The surface this nanobody covers is mostly helical, with a short strand and a loop running along one side. It belongs to a PqqD family protein from Brevundimonas and mixes hydrophobic patches with acidic side chains and exposed backbone. Every structure here is modelled, and every verdict on binding is a prediction drawn from the modelled interface, with nothing measured.

The target sequence: MNVSETFVADPEVVASEVDGGAALLDLRSSQYYGLNPVGAFVWDQIQTPKTLDALASAVADAFDVGVSDCRADIARLLEDFASAGVVQRHA

The starting nanobody: EVQLQASGGGLVQPGGSLRLSCAASGISVGLYDMSWYRQAPGKQREVVATIYSNGRTDYQDSVEGRFTISRDMAKNTVYLQMNSLKPEDTAVYFCNAYLPFSGGVEYWGQGTQVTVSS

Backbone model:
Amino acid sequence: MNVSETFVADPEVVASEVDGGAALLDLRSSQYYGLNPVGAFVWDQIQTPKTLDALASAVADAFDVGVSDCRADIARLLEDFASAGVVQRHA
Amino acid sequence: EVQLQASGGGLVQPGGSLRLSCAASGISVGLYDMSWYRQAPGKQREVVATIYSNGRTDYQDSVEGRFTISRDMAKNTVYLQMNSLKPEDTAVYFCNAYLPFSGGVEYWGQGTQVTVSS
């Protein structure tokens, strides 16, 4: 929950577009994951390092939701990505 | 904490209408794929209607044209308008939020009973 902490997609995770969302394949574990349109959007954003606040602002703009309303959702998504091992986090 | 509060069920005669509500807290309904499921006694739970995060909707064949899923982003609430109700629609109805990432856990609301009887 560090405001300066960044998240970036792990280079061993590959993505392909599926029906408005995305599918992720972790080449290390052969695990597949699905992303809805919001998840896919965040995934595209973190191809370069991004903070939670930058991501929440980008989602708010793209999906017409309030930044303060979606910040918790995006934080939860990033923690889920991290728990699955598909992102790298840097303080 | 995430909570989904389903309400609006009741007893109605065939041909009647009901509106179910799912008030959400801890999530923004617009970012999740939101669904109504139902479960009749002795049957498996089945999806009835979905509103995706991009706003598109999908319906089970048996309810298409009679049921409408919608959402109010300002109230953070999802609705199921059920018209032309039939005895076969009798079930407990559940609200569901599916995560943007399949590696997480779905959120479920408590059920609300809908009974359609002549």
């Amino acid at each position: 929950m560090n405001v300066s902490e960044t998240f970036v997609a792990d280079p061993e995770v590959v993505a392909s577009e599926v029906d408005g969302g995305a599918a992720l394949l972790d080449l290390r574990s052969s695990q597949y994951y699905g992303l809805n349109p919001v998840g896919a959007f965040v995934w595209d954003q973190i191809q370069t390092p991004k903070t939670l606040d930058a991501l929440a602002s980008a989602v708010a703009d793209a999906f017409d939701v309030g930044v303060s309303d979606c910040r918790a959702d995006i934080a939860r998504l990033l923690e889920d990505f991290a728990s699955a091992g598909v992102v790298q986090r840097h303080a | 904490e995430v909570q989904l509060q389903a309400s609006g069920g009741g007893l109605v005669q065939p041909g009647g209408s009901l509106r179910l509500s799912c008030a959400a807290s801890g999530i923004s309904v617009g970012l999740y794929d939101m669904s109504w499921y139902r479960q009749a006694p002795g049957k498996q739970r089945e999806v009835v209607a979905t509103i995706y995060s991009n706003g598109r909707t999908d319906y089970q064949d048996s309810v298409e044209g009679r049921f409408t899923i919608s959402r109010d982003m300002a109230k953070n609430t999802v609705y199921l308008q059920m018209n032309s109700l039939k005895p076969e629609d009798t079930a407990v109805y559940f609200c569901n939020a599916y995560l943007p990432f399949s590696g997480g856990v779905e959120y479920w609301g408590q059920g609300t009973q809908v009974t359609v009887s002549s």

Residues are numbered straight along each chain, with no antibody scheme. The starting design is the first incumbent, meaning the best so far, and each variant is built on and compared with the incumbent of the moment.

We begin with Leu31→Glu/Phe101→Ile in the binder. Leu31, in CDR1, packs against the target's Val38, Val59, Val65, Cys70 and Asp73, and its backbone hydrogen-bonds to Asn36. Phe101, in CDR3, lies among the target's Tyr33, Leu35, Leu77, Asp80, Phe81 and Ala84. Together the swaps sharply decrease predicted affinity, and no reliable pose emerges. Putting a carboxylate in a greasy pocket beside an aspartate could be costly, as could losing the ring, but the two effects cannot be separated.

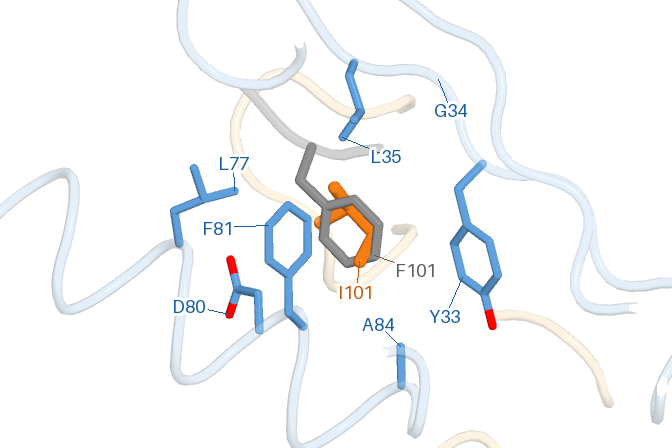
Phe101→Ile near the target's Tyr33, Leu35, Leu77 and Phe81, with the old side chain gray, the new one orange and target residues blue. The close-ups each come from a single predicted structure, whose polar contacts are dashed; the text counts only contacts that most of the models share.

Gly103→Ala/Val105→Leu alters CDR3, where Gly103 only grazes the target's Tyr33 and Val105 has no steady partner. With both introduced, the predicted verdict is improvement, and this becomes the incumbent. Leu105 packs against the target's Arg76, while the backbones of Ala103 and Gly104 hydrogen-bond to Asp80. The binder's Ser53 and Pro100 also gain packing on Val38 and Leu35, respectively. Longer reach and a less flexible loop may both help, though neither swap is tested alone.

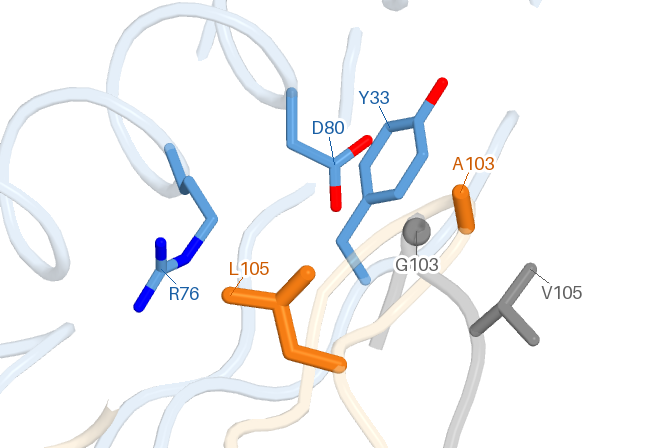
Gly103→Ala/Val105→Leu with the target's Tyr33, Arg76 and Asp80.

In Ser53→Trp/Leu99→Ala, the CDR2 serine packs on the target's Val38 and hydrogen-bonds to its backbone, while Leu99 of CDR3 brushes Asn36 and Leu77. Upon these swaps, the complex is predicted to form less readily. Trp53 spreads over the target's Pro37, Val38 and Phe63 but gives up the hydrogen bond, and Ala99 makes no lasting contact. The binder's Leu31 and Asp33 lose their bonds to Asn36, so the new contacts may come at the expense of that polar anchor.

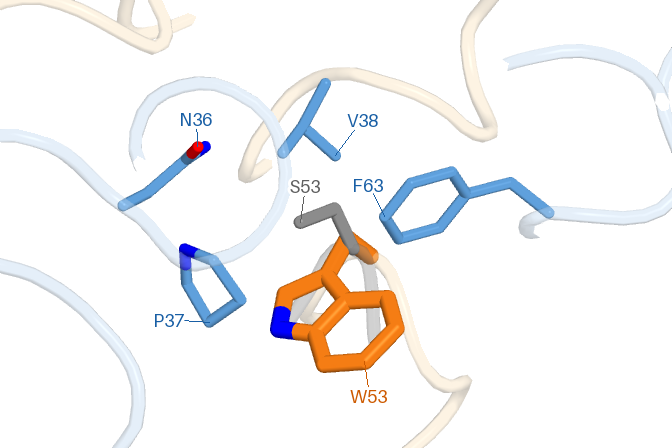
Ser53→Trp with the target's Asn36, Pro37, Val38 and Phe63.

The binder is next altered by Tyr32→Ser, removing a CDR1 ring that packs against and hydrogen-bonds to the target's Asp73. Its modelled grip loosens. Ser32 keeps a hydroxyl but seems too short to reach Asp73, and only skims Asn36. Contacts along CDR3 reshuffle too, suggesting that the ring helps seat the neighbouring loop.

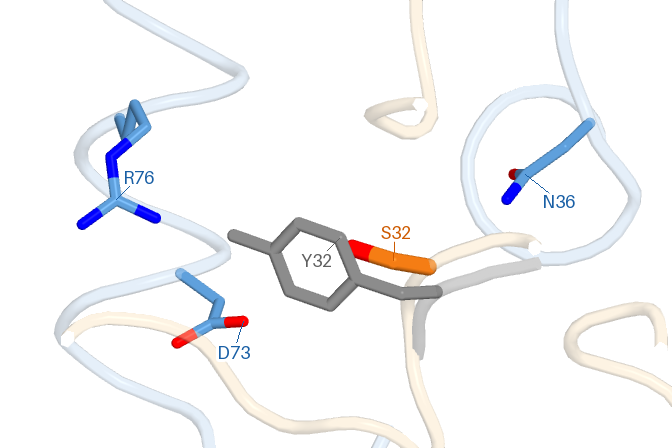
Tyr32→Ser with the target's Asn36, Asp73 and Arg76.

Tyr32→Leu/Leu99→Ile replaces the same Asp73 partner and moves the branch point of the side chain that brushes the target's Asn36 and Leu77. Once both are introduced, the predicted interaction weakens greatly, with no dependable pose. Leucine offers neither ring nor hydroxyl, and isoleucine may crowd the base of CDR3; either could be responsible.

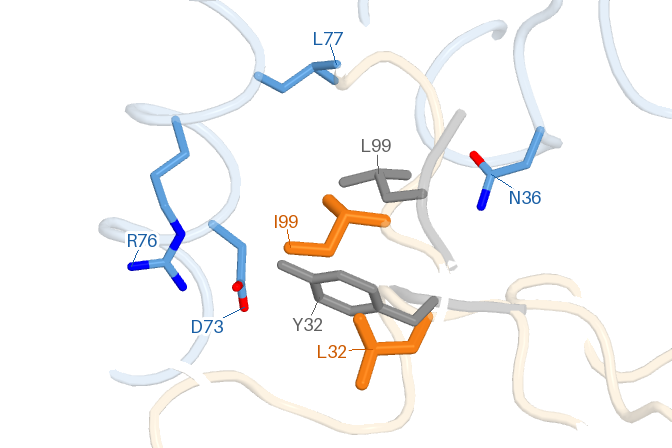
Tyr32→Leu/Leu99→Ile laid onto the incumbent's pose, with the target's Asn36, Asp73, Arg76 and Leu77.

Arg56→Tyr changes a CDR2 residue in marginal contact with the target's Asp19. The swap decreases the binder's computed affinity. Tyr56 finds no steady partner, and the binder's Ser53 loses both its packing and its hydrogen bond at Val38. The arginine may supply long-range attraction to an acidic loop, or help hold CDR2 in position.

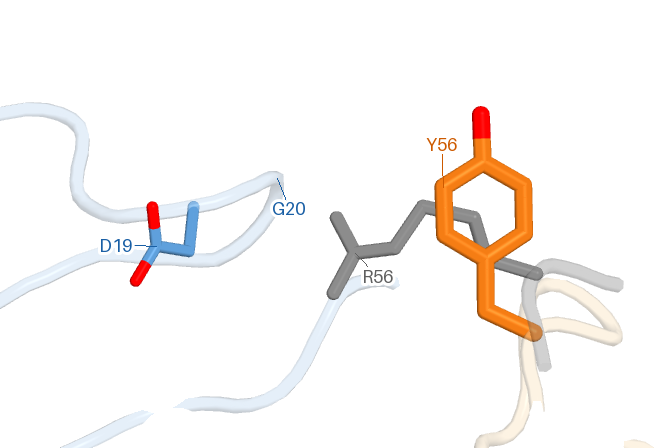
Arg56→Tyr with the target's Asp19 and Gly20.

Leu99→Asn puts a small amide at the edge of the target's Asn36 and Leu77. If it is introduced, the forecast for binding is a large improvement, and the variant takes over as incumbent. Asn99 itself only grazes the target's Asp80, but its neighbours shift. The binder's Pro100 regains a backbone-to-backbone hydrogen bond with Asn36, Phe101 packs on Leu77, and Ser28 bonds to Asp73. Some contacts go, including the bond from the binder's Tyr32 to Asp73. Asparagine may favor a loop shape that presents Pro100 and Phe101 well, though the contacts alone do not explain so large a gain.

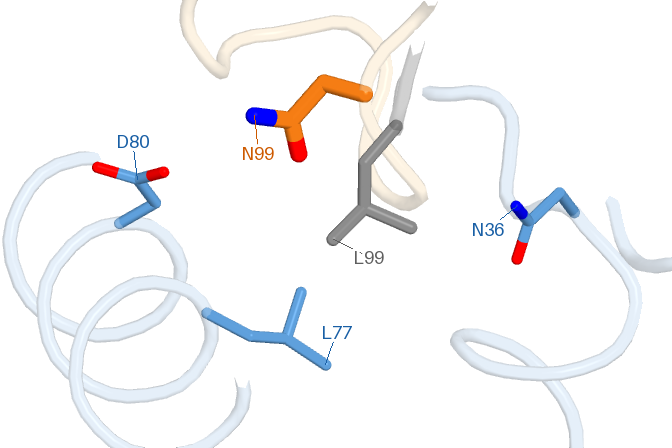
Leu99→Asn with the target's Asn36, Leu77 and Asp80.

Phe101→Tyr adds a hydroxyl to the binder's ring, which nestles among the target's Leu35, Leu77, Phe81 and Ala84. Upon this swap, the complex is expected to form far less readily, and the model cannot settle on a pose. The pocket probably has neither room nor a partner for a buried hydroxyl.

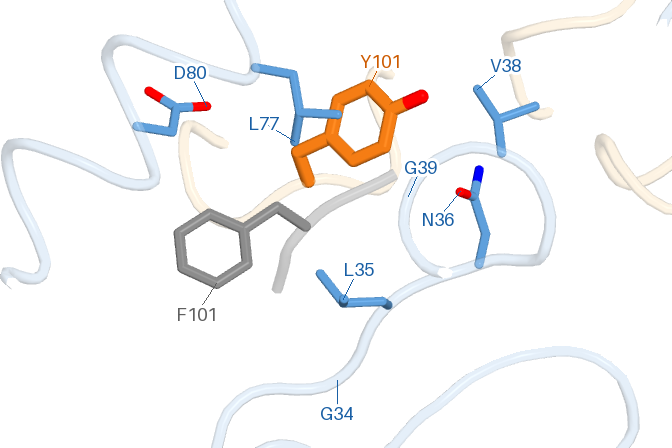
Phe101→Tyr with the target's Gly34, Leu35, Asn36, Leu77 and Asp80.

The binder is then altered by Leu31→Phe, in the pocket lined by the target's Val38, Val59, Val65, Cys70 and Asp73. Its predicted grip is greatly loosened, and there is no credible pose to inspect. Since the side chain stays hydrophobic, the likely trouble is the size and rigidity of the ring.

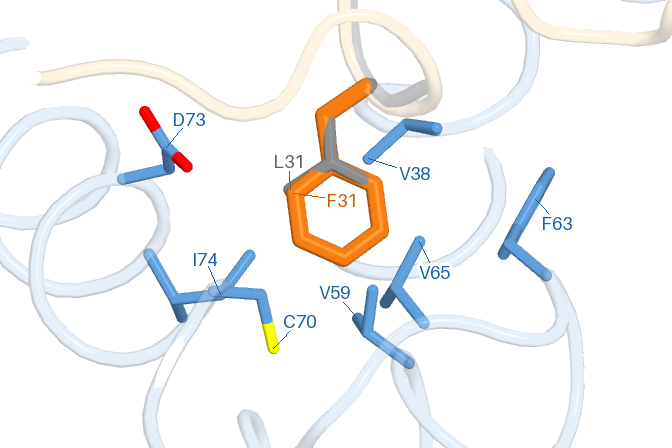
Leu31→Phe laid onto the incumbent's pose, with the target's Val38, Val59, Phe63, Val65, Cys70 and Asp73.

Asn54→Lys concerns a CDR2 residue resting on the target's Pro37. Once it is introduced, the modelled interaction persists about unaltered, and the incumbent stays. Lys54 rests on the same proline, which either side chain can presumably cover. Elsewhere the binder's Tyr32 recovers its bond to Asp73, while Asp33 lets go of Asn36.

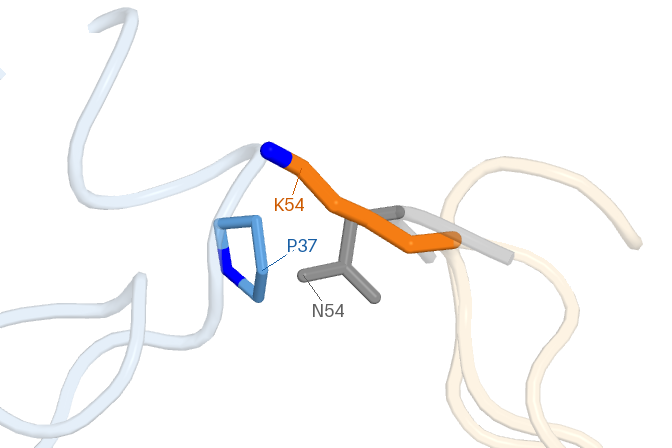
Asn54→Lys with the target's Pro37.

Leu31→Val shortens the side chain that reaches the target's Val59, Val65 and Cys70. Within the binder, this swap increases predicted affinity, giving a new incumbent. Val31 gives up those contacts but keeps the packing on Val38 and Asp73 and the backbone bond to Asn36. The binder's Ser53 now packs on Val38, its framework Met73 on Val65, and Pro100 on Leu77 in place of Asn36. A compact hydrophobe may let the surrounding surface settle closer, which would also fit the result with phenylalanine.

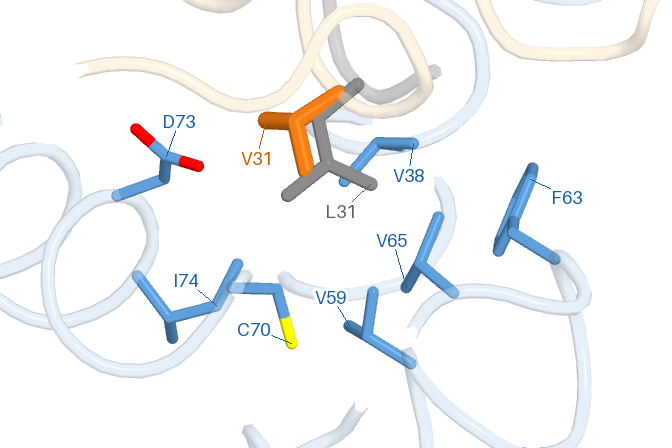
Leu31→Val with the target's Val38, Val59, Val65, Cys70 and Asp73.

Gly30→Asn/Phe101→Leu adds a side chain where CDR1 passes lightly over the target's Val38 and Val65, and replaces the ring between Leu35, Leu77 and Phe81. With both introduced, the computed verdict is severe impairment, without a trustworthy pose. Leucine may underfill the pocket, in keeping with the other results at 101, but losing the glycine could also distort CDR1.

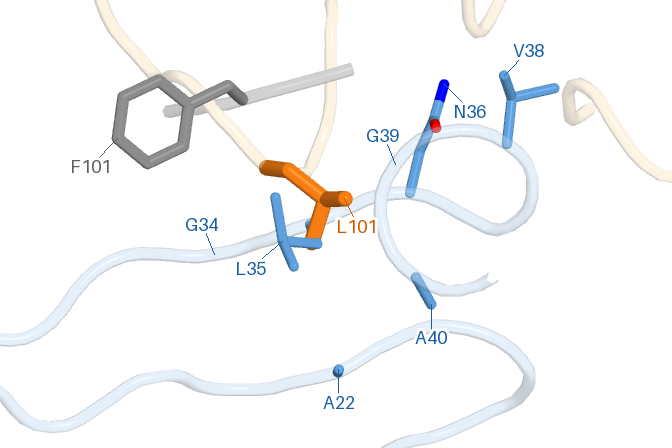
Phe101→Leu laid onto the incumbent's pose, with the target's Gly34, Leu35, Asn36 and Val38.

Tyr107→Thr trims a CDR3 residue at the fringe of the target's Arg76. Upon this swap, the complex is predicted to form less readily. Thr107 has no steady contact, although the binder's Tyr32 and Pro100 pick up packing on Asp73 and Asn36, respectively. The contacts say little about why; perhaps the ring braces the loop.

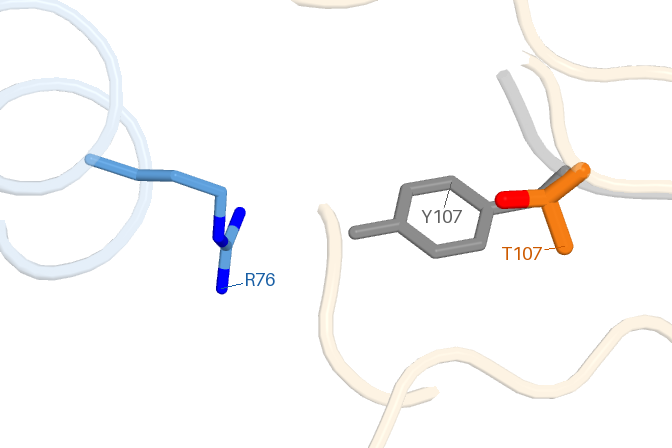
Tyr107→Thr with the target's Arg76.

The binder is also altered by Tyr98→Ser/Ser102→Pro. Tyr98 just reaches the target's Asn36, whereas Ser102 packs on Gly34 and hydrogen-bonds to its backbone through both main chain and side chain. The predicted grip becomes much looser. Pro102 still packs on Gly34 but, having neither an amide hydrogen nor a hydroxyl, loses the bonds. Ser98 has no steady partner, and the binder's Ser28 loses bonds to Asp69 and Asp73. Broken pairing with the strand is a plausible cause, though the loss of Tyr98 may contribute.

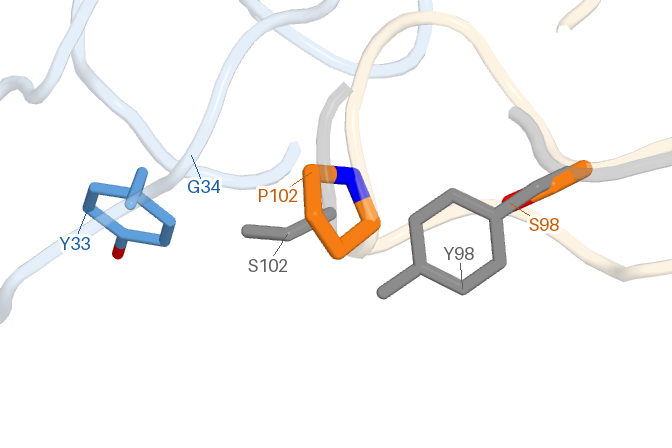
Tyr98→Ser/Ser102→Pro with the target's Tyr33 and Gly34.

Ser28→Gly/Tyr32→Glu acts on CDR1. Ser28 hydrogen-bonds to the target's Asp73 and the backbone of Asp69, while Tyr32 now lies only loosely against Asn36, Asp73 and Arg76. Once these swaps are introduced, the predicted interaction weakens drastically and no convincing pose remains. Removing a hydroxyl that serves this acidic patch and adding a negative charge beside it are both plausible liabilities.

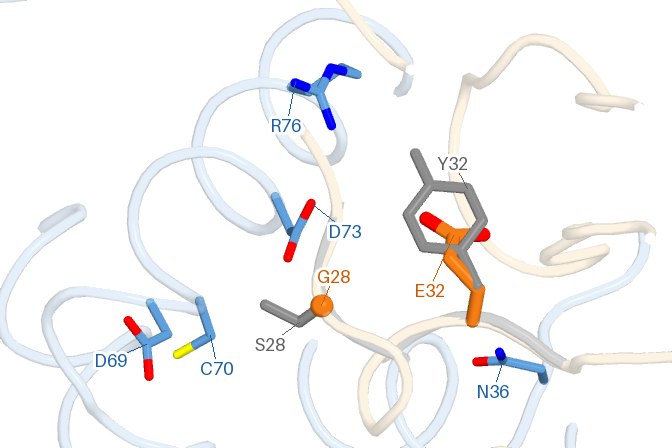
Ser28→Gly/Tyr32→Glu laid onto the incumbent's pose, with the target's Asn36, Asp69, Asp73 and Arg76.

Val31→Ala/Tyr32→Ile changes the valine packed on the target's Val38 and Asp73, along with the loosely engaged tyrosine beside it. The pair greatly decreases the binder's expected affinity and leaves its placement uncertain. Alanine may be too small for the pocket, but every variant lacking Tyr32 has fared worse, so we cannot set a lower size limit at 31 from this.

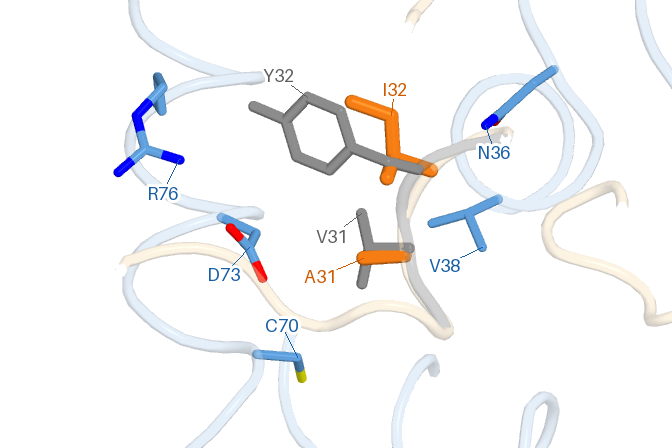
Val31→Ala/Tyr32→Ile laid onto the incumbent's pose, with the target's Asn36, Val38, Asp73 and Arg76.

Gly26→Ala adds a methyl to a CDR1 residue whose backbone hydrogen-bonds to the target's Arg76. If it is introduced, the predicted verdict is essentially no change, and the incumbent is retained. Ala26 makes the same bond, as one might expect of a contact that needs no side chain.

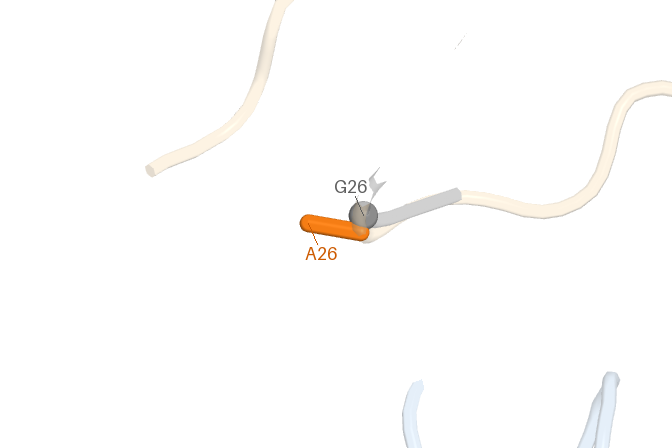
Gly26→Ala, with no target residue close enough to be drawn.

The best design overall carries Leu31→Val/Leu99→Asn/Gly103→Ala/Val105→Leu. It is predicted to bind far better than the starting nanobody, and its interface is modelled with confidence.

Its sequence: EVQLQASGGGLVQPGGSLRLSCAASGISVGVYDMSWYRQAPGKQREVVATIYSNGRTDYQDSVEGRFTISRDMAKNTVYLQMNSLKPEDTAVYFCNAYNPFSAGLEYWGQGTQVTVSS

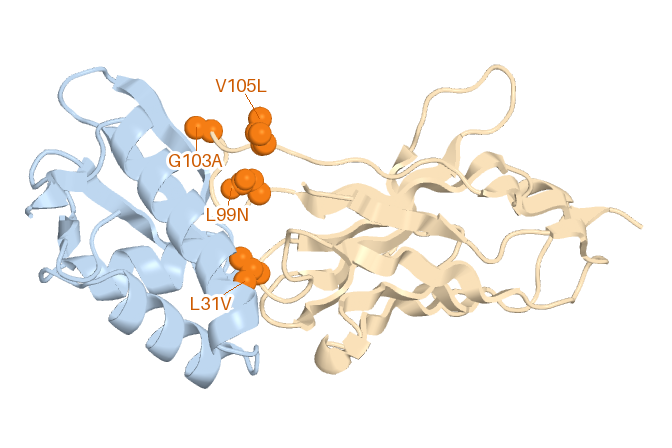
The final complex, with the target pale blue, the binder pale orange and the side chains that differ from the start as orange spheres.

The predictions favor a binder that fits two hydrophobic sites with well-sized side chains. At binder position 101 they favor phenylalanine, set among the target's Leu35, Leu77 and Phe81, where even an added hydroxyl is poorly tolerated. At 31, against the target's Val38, they prefer valine to leucine and strongly disfavor phenylalanine.

Around these sites, the favored design keeps its hydrogen bonds: the binder's Ser102 to the target's Gly34, Pro100, Val31 and Asp33 to Asn36, Ser53 to Asn36 and Val38, and Ser28 to Asp69 and Asp73. Lightly engaged positions matter too, with asparagine preferred at 99, tyrosine at 32 and 107, and arginine at 56. Ala103 and Leu105 are supported as a pair, while 26 accepts alanine and 54 lysine. On the less certain evidence of double swaps, the predictions argue against acids at 31 or 32, aliphatic residues at 101, tryptophan at 53 and proline at 102.